The target was a putative Fe-Mo cluster-binding NifX family protein from Parvibacter caecicola, possibly a single domain of it, and the binder was a 63-residue minibinder.

Target sequence: MKIAVACEGGGVVSSKPGHCSSFVCYTVDKGIVTDCRNLPVFDNTPQKAAGILKALGLDALIAAGIDDELSQDLSDGQIEVVLRDGGAVREELEDYLNCLMSGEEEDYLD

Starting binder: SSERALLKAILQILLPDATDEEIDELMRRLKEAGLPENSPERNAFMLKLMKEVHDRVEARKAN

Predicted starting complex, target first:
Amino acid sequence: MKIAVACEGGGVVSSKPGHCSSFVCYTVDKGIVTDCRNLPVFDNTPQKAAGILKALGLDALIAAGIDDELSQDLSDGQIEVVLRDGGAVREELEDYLNCLMSGEEEDYLD
Amino acid sequence: SSERALLKAILQILLPDATDEEIDELMRRLKEAGLPENSPERNAFMLKLMKEVHDRVEARKAN
């Protein structure tokens, strides 16, 4: 599966994927990260971000926030939007993967 | 390769007013630099190349 994280400088999850510094794209196989690619972005807009994220062939985007139009556009393209609290990029990715891989057995962690 | 085609599509989205020749030259310079994938040096160089193309495009668009 392919997962991107909208990233601000310093390795922090961005609340504005349409205006962030980069997308970190992870390839994950059975909960294990097998590839990691950082795509720096310049002069980004919500329209450009939607196009880029769709072209990347993502299953999910992790972000700390997102506007409704971009969120709907990604969902229409079969990209799940996963909202986090703006923690470190790798930590938020690993938390999401842990939830996916053990969701059947960790339903009651709340 | 499919990786080159993907990168070109992404660069055309980021630099919509750049010519095909400008995008191809950007990709050529990035490849010839031989920098490790995901290195800070590669990311900085890619951003520098994109800014150079962007500035050329903006100069072209000025009245």

The site on the target comprised a strand from Asp35 to Pro40, a loop from Val41 to Asp43, and a helix bearing Lys48, Ile52, Ala55 and Leu56. Initially, the binder's first helix lay against the target's helix, its third helix covered the target's Pro40 and Phe42, and its loops reached the strand.

Nothing was measured in a lab: every structure and outcome here was computed. Each round mutated the running best, initially the starting binder, and was judged against it.

Round 1 changed glutamate 21 to alanine, arginine 42 to tyrosine, lysine 51 to arginine and histidine 54 to lysine. The model suggested that this left affinity far lower than before. Positions 21 and 42 had made no steady contact, whereas Lys51 and His54, on the third helix, had rested on the target's Phe42. Disturbing that pair may have been costly, but the variant had no reliable pose to inspect.

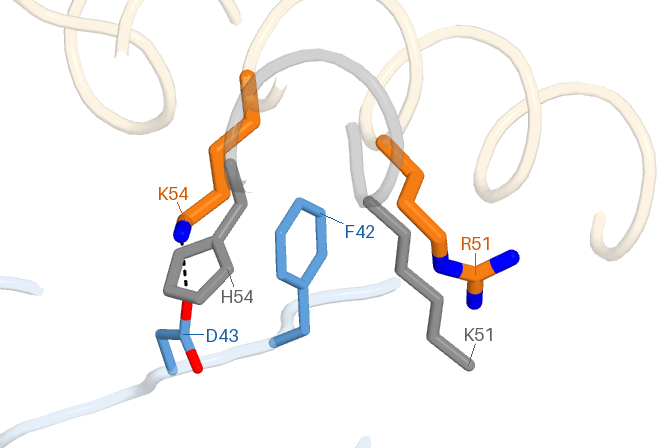
Histidine 54 to lysine and lysine 51 to arginine near the target's Phe42 and Asp43, with old side chains gray, new ones orange and target residues blue. Throughout, dashed lines are the polar contacts of just the one model drawn; the text goes by what most predictions agree on, which may be fewer bonds.

Round 2 changed isoleucine 13 to alanine and asparagine 43 to tyrosine. Our model estimated that this sharply diminished binding. The binder's Ile13 had covered the target's Lys48, Gly51 and Ile52, and its Asn43 had touched the target's Asn38. Alanine offers much less nonpolar surface and tyrosine needs more room, so either could explain why the binder could no longer be placed with confidence.

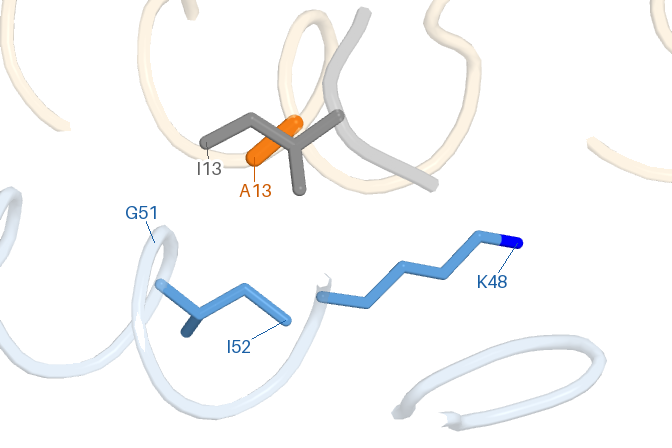
Isoleucine 13 to alanine beside the target's Lys48, Gly51 and Ile52.

Round 3 changed leucine 14 to methionine. Modelled with the target, this variant was seemingly a much stronger binder. On the first helix, Leu14 had touched the target's Val41 and Ile52 and made a backbone hydrogen bond to Lys48. Methionine kept these and also reached Phe42, probably because its longer, flexible chain fitted further into this nonpolar patch. The variant became the running best.

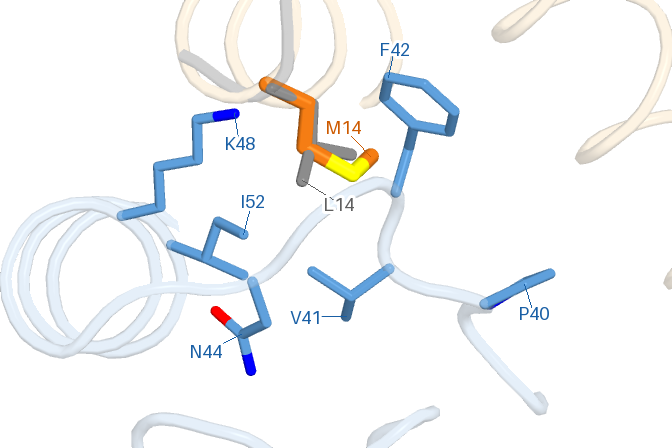
Leucine 14 to methionine among the target's Val41, Phe42, Lys48 and Ile52.

Round 4 changed glutamate 3 to asparagine and lysine 51 to methionine. Predicted affinity fell steeply. Neutral asparagine could not reproduce Glu3's salt bridge with the target's Arg37, and methionine removed the charge from a side chain lying on the target's Phe42. No dependable pose emerged, and the two effects could not be separated.

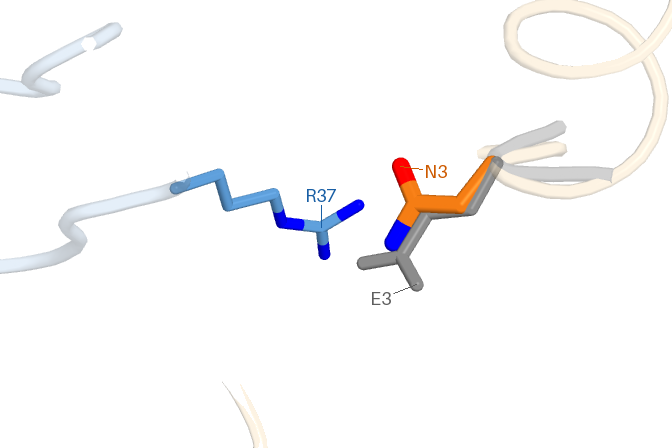
Glutamate 3 to asparagine near the target's Arg37.

Round 5 changed methionine 14 to leucine and methionine 50 to phenylalanine. Our model estimated that binding was greatly weakened. The first mutation undid the gain of round 3. The second put a rigid ring where Met50, on the third helix, had fitted against the target's Pro40 and Phe42. Since the starting binder had docked with leucine and this variant had no clear pose, the ring probably contributed too.

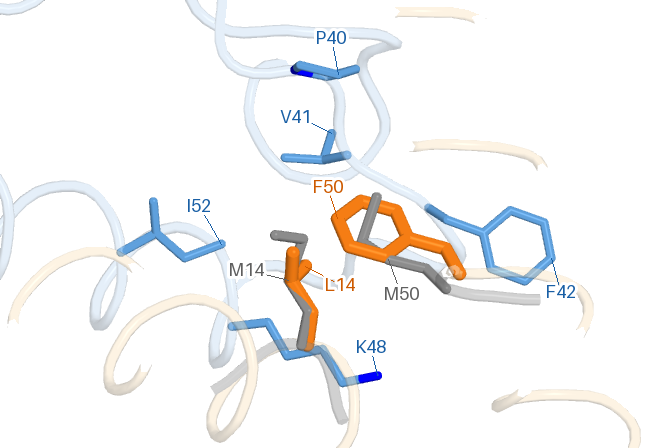
Methionine 14 to leucine and methionine 50 to phenylalanine around the target's Pro40, Val41, Phe42 and Ile52.

Round 6 changed glutamate 21 to alanine and arginine 42 to tyrosine. The modelled variant appeared to be a stronger binder. Neither position, on the second and third helices respectively, touched the target steadily before or after, so any effect was presumably indirect. Elsewhere, Met14 gained the target's Leu39 and the binder's Asn43 hydrogen-bonded to the backbone of the target's Asn38, while Glu3 lost its salt bridge and Ile10 left the target's Ile52. Both mutations were carried forward, and their success here cast suspicion on the other two in round 1.

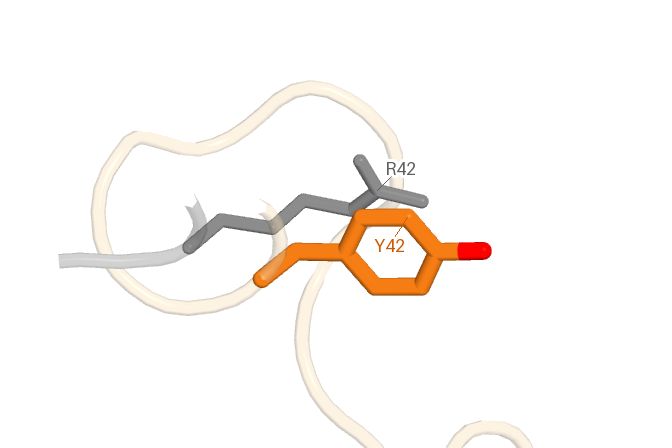
Arginine 42 to tyrosine, with no target residue close enough to draw.

Round 7 changed proline 36 to lysine. The model suggested that affinity stayed about where it was. Neither side chain at this loop position made lasting contact with the target, and the running best was unchanged.

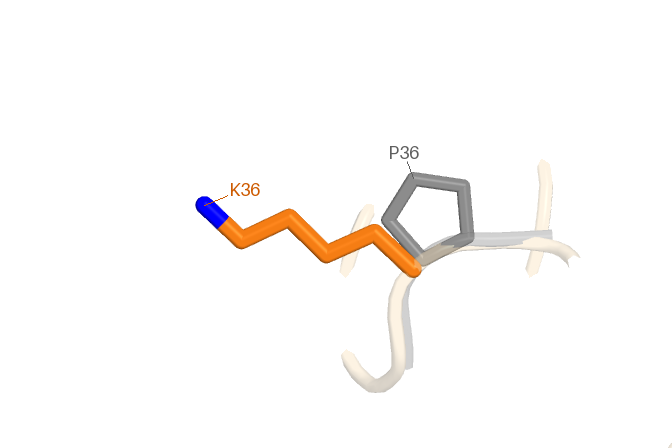
Proline 36 to lysine, with no target residue near enough to show.

Round 8 changed isoleucine 10 to methionine, isoleucine 13 to tryptophan, methionine 14 to tyrosine and methionine 50 to tryptophan. Our model estimated a large loss of binding. The original side chains had formed the nonpolar heart of the interface, covering the target's Leu39, Val41, Phe42, Ile52 and Leu56. The added aromatic rings plausibly overfilled it, though there was no trustworthy pose to confirm this.

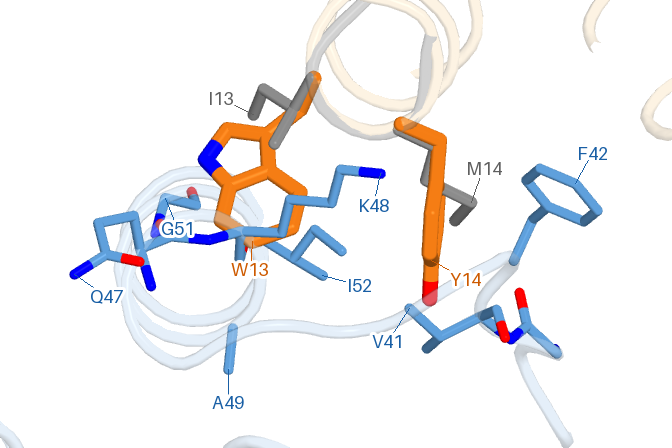
Methionine 14 to tyrosine and isoleucine 13 to tryptophan, laid onto the earlier pose near the target's Val41, Phe42, Lys48 and Ile52.

Round 9 changed proline 36 to lysine and leucine 47 to glutamate. In the model, this variant looked like a much weaker binder. Leu47, on the third helix, had lain against the target's Pro40 and Phe42, and the variant found no convincing pose. Because lysine 36 alone had been neutral, the likely cause was the charge placed against that nonpolar surface in this arrangement.

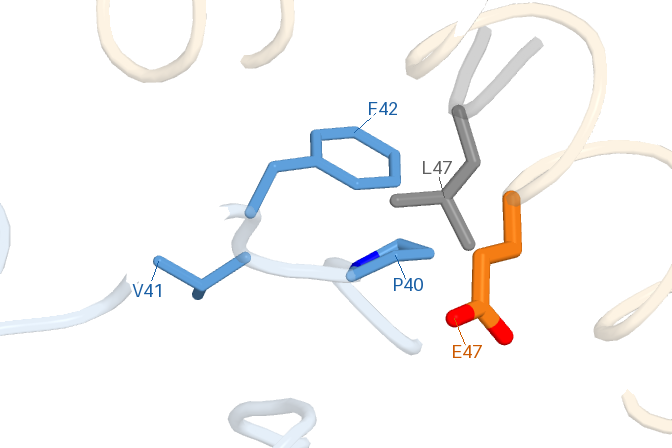
Leucine 47 to glutamate beside the target's Pro40, Val41 and Phe42.

Round 10 changed leucine 6 to proline, alanine 9 to glutamate, proline 36 to lysine and leucine 47 to glutamate. The model suggested that this left affinity higher than before. The binder shifted: Pro6 only grazed the target's Arg37, where Leu6 had touched Ala55, and Ile10 and Ile13 gave up some contacts with the target's helix. The binder's Arg4 gained a salt bridge with the target's Asp35, although it also came near the like-charged Arg37. Glu9 and Lys36 made no steady contact, and Glu47 lay on the target's Pro40 and Phe42.

The comparison with round 9 showed that proline 6, glutamate 9 or both had turned a predicted loss into a gain, perhaps by favoring a pose that tolerated Glu47. All four mutations entered the running best.

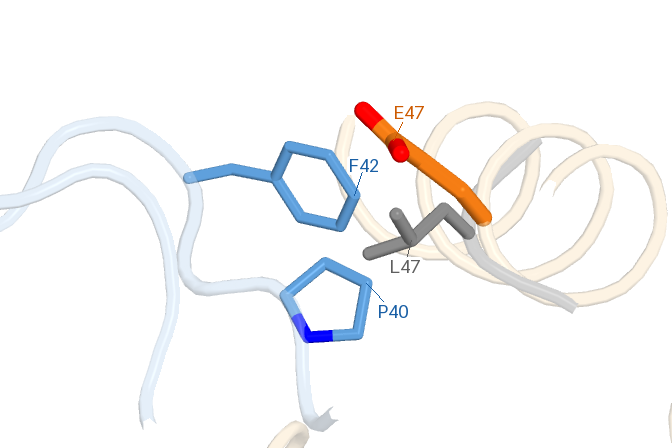
Leucine 47 to glutamate by the target's Pro40 and Phe42, with the old binder laid onto the new pose.

Round 11 changed isoleucine 10 to tryptophan and lysine 51 to isoleucine. Our model estimated that this severely diminished binding. Ile10 had touched the target's Leu39, and tryptophan added Cys25, Arg37 and Leu56, while Ile51 stayed on Phe42. However, Ile13, Glu47 and His54 lost the target's Leu56, Phe42 and Asp43, respectively. The large ring may have won its contacts at the expense of the surrounding fit.

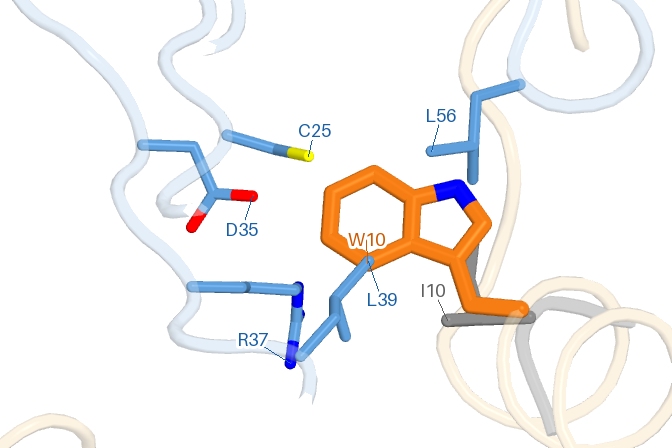
Isoleucine 10 to tryptophan among the target's Cys25, Arg37, Leu39 and Leu56.

Round 12 changed arginine 4 to tyrosine, isoleucine 10 to valine, isoleucine 13 to phenylalanine and lysine 51 to methionine. The modelled variant was seemingly a far weaker binder. Tyrosine could not keep the salt bridge to the target's Asp35, valine offered less to Leu39, and phenylalanine added bulk against Ile52, Ala55 and Leu56. With Lys51 also replaced and the pose uncertain, no single cause stood out.

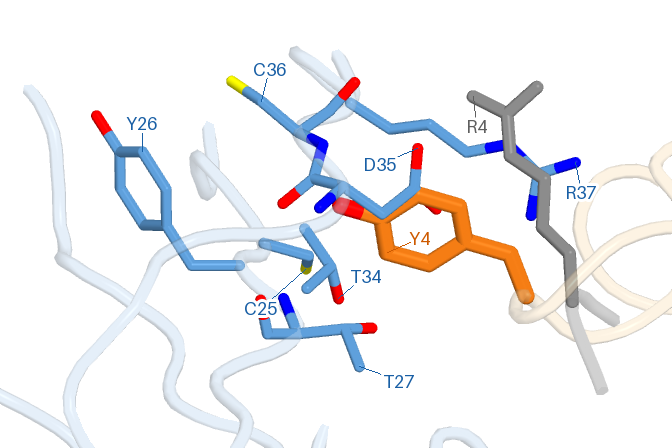
Arginine 4 to tyrosine, laid onto the earlier pose near the target's Asp35, Cys36 and Arg37.

Round 13 changed asparagine 38 to tyrosine. The model put affinity far lower than before. This binder loop residue had hydrogen-bonded to the backbone of the target's Cys36, whereas tyrosine bonded to Asp35 instead. A short amide suits the edge of a strand, and the longer ring apparently could not replace that anchor.

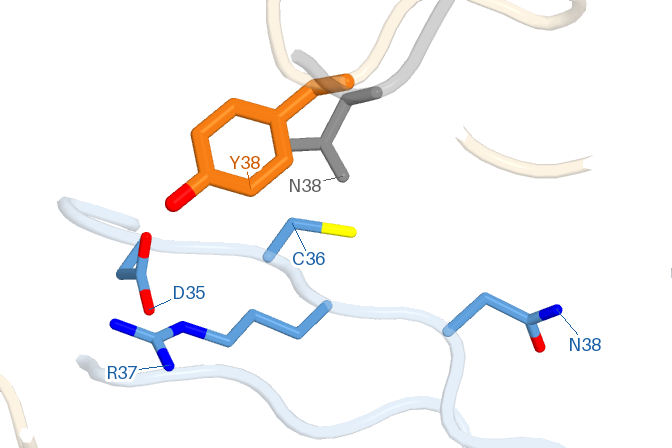
The binder's asparagine 38 to tyrosine beside the target's strand from Asp35 to Asn38.

Round 14 changed methionine 14 to valine and histidine 54 to tryptophan. Our model estimated that this reduced binding. Met14 had nestled against the target's Leu39 and Ile52, but valine merely brushed Leu39, Pro40 and Val41. Tryptophan preserved histidine's contacts with the target's Phe42 and Asp43, including the hydrogen bond, making the shortened side chain at position 14 the likelier cause.

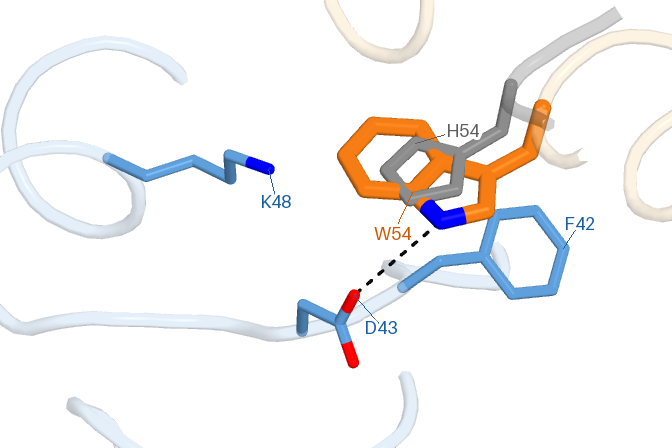
Histidine 54 to tryptophan near the target's Phe42, Asp43 and Lys48.

Round 15 changed arginine 4 to tyrosine, alanine 5 to valine, methionine 50 to glutamate and histidine 54 to alanine. Modelled in the complex, the variant seemed a much weaker binder. The pose moved, and the salt bridge to the target's Asp35, the backbone hydrogen bond to Arg37 and the hydrogen bond to Asp43 all disappeared. Glu50 hardly reached the target's Pro40 and Phe42, which methionine had covered. New contacts from Glu9 and Ile10 to the target's helix apparently did not compensate.

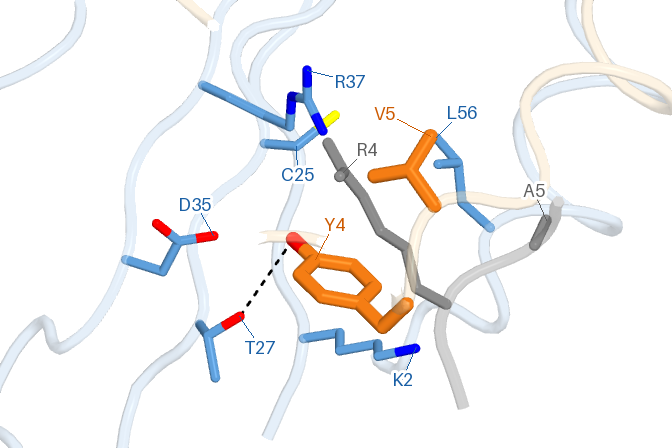
Arginine 4 to tyrosine and alanine 5 to valine near the target's Lys2, Asp35 and Arg37, with the old binder laid onto the new pose.

Round 16 changed lysine 51 to phenylalanine. The model suggested a steep drop in affinity. The ring kept lysine's contact with the target's Phe42 and added Pro40, but at the other end of the site Arg4 lost its packing against the target's Asp35 and Arg37, and Ala5 lost its backbone hydrogen bond. A local gain may thus have eased the binder away from the strand.

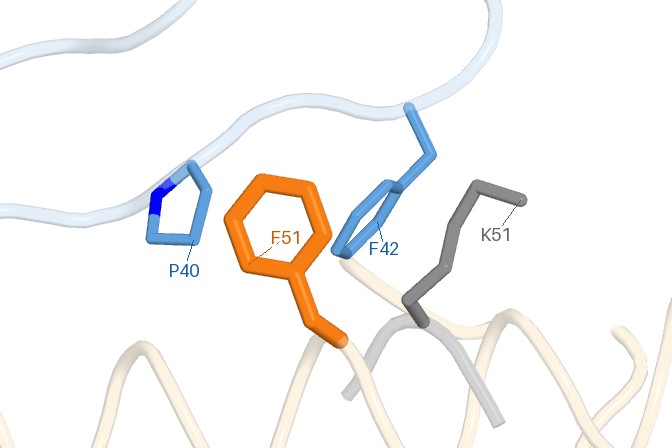
Lysine 51 to phenylalanine against the target's Pro40 and Phe42.

Round 17 changed isoleucine 13 to leucine, glutamate 47 to asparagine, methionine 50 to alanine and lysine 51 to proline. Our model estimated that binding was greatly diminished. Leu13 retained the target's Leu56 but lost Ile52 and Ala55, and Asn47 traded Pro40 and Phe42 for a hydrogen bond to the target's Asn38. Ala50 and Pro51 kept their partners, yet His54 let go of the target's Asp43, possibly because proline distorted the third helix.

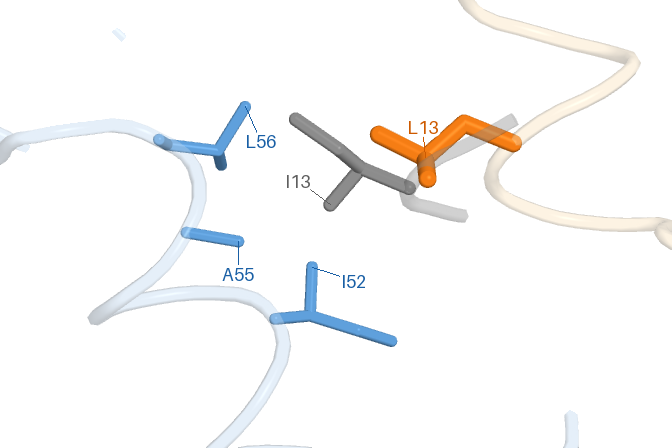
Isoleucine 13 to leucine beside the target's Ile52, Ala55 and Leu56.

The best design overall came from round 10 and was predicted to bind far better than the start. It carried Pro6, Glu9, Met14, Ala21, Lys36, Tyr42 and Glu47, and its interface was modelled with confidence.

Final binder: SSERAPLKEILQIMLPDATDAEIDELMRRLKEAGLKENSPEYNAFMEKLMKEVHDRVEARKAN

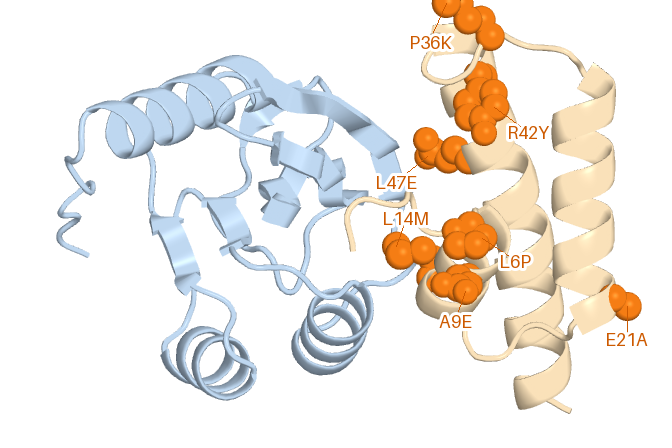
The whole final complex, with the target pale blue, the binder pale orange and side chains that differ from the start as orange spheres.

For this target, the predictions favored medium-sized nonpolar side chains on the binder's first helix: Ile10 against the target's Leu39, Ile13 against Ile52, Ala55 and Leu56, and flexible Met14 against Leu39 and Ile52. On the third helix, they favored Met50 and Lys51 over the target's Phe42, with a ring at position 54 able to hydrogen-bond to Asp43. Glutamate at position 47 was favored only in company with the mutations at positions 6 and 9. Along the target's strand, the preferred design used polar anchors: Arg4 paired with Asp35, Ala5 in a backbone hydrogen bond with Arg37, and the binder's Asn38 bonded to the backbone of Cys36.

The predictions argued against tyrosine at binder position 38 and phenylalanine at 51, each tested alone. Less directly, they discouraged aromatic bulk at positions 10, 13, 14 and 50, shorter side chains there, and any replacement of Lys51 that was tried. Extra contacts at one spot did not pay when the binder's predicted hold loosened elsewhere.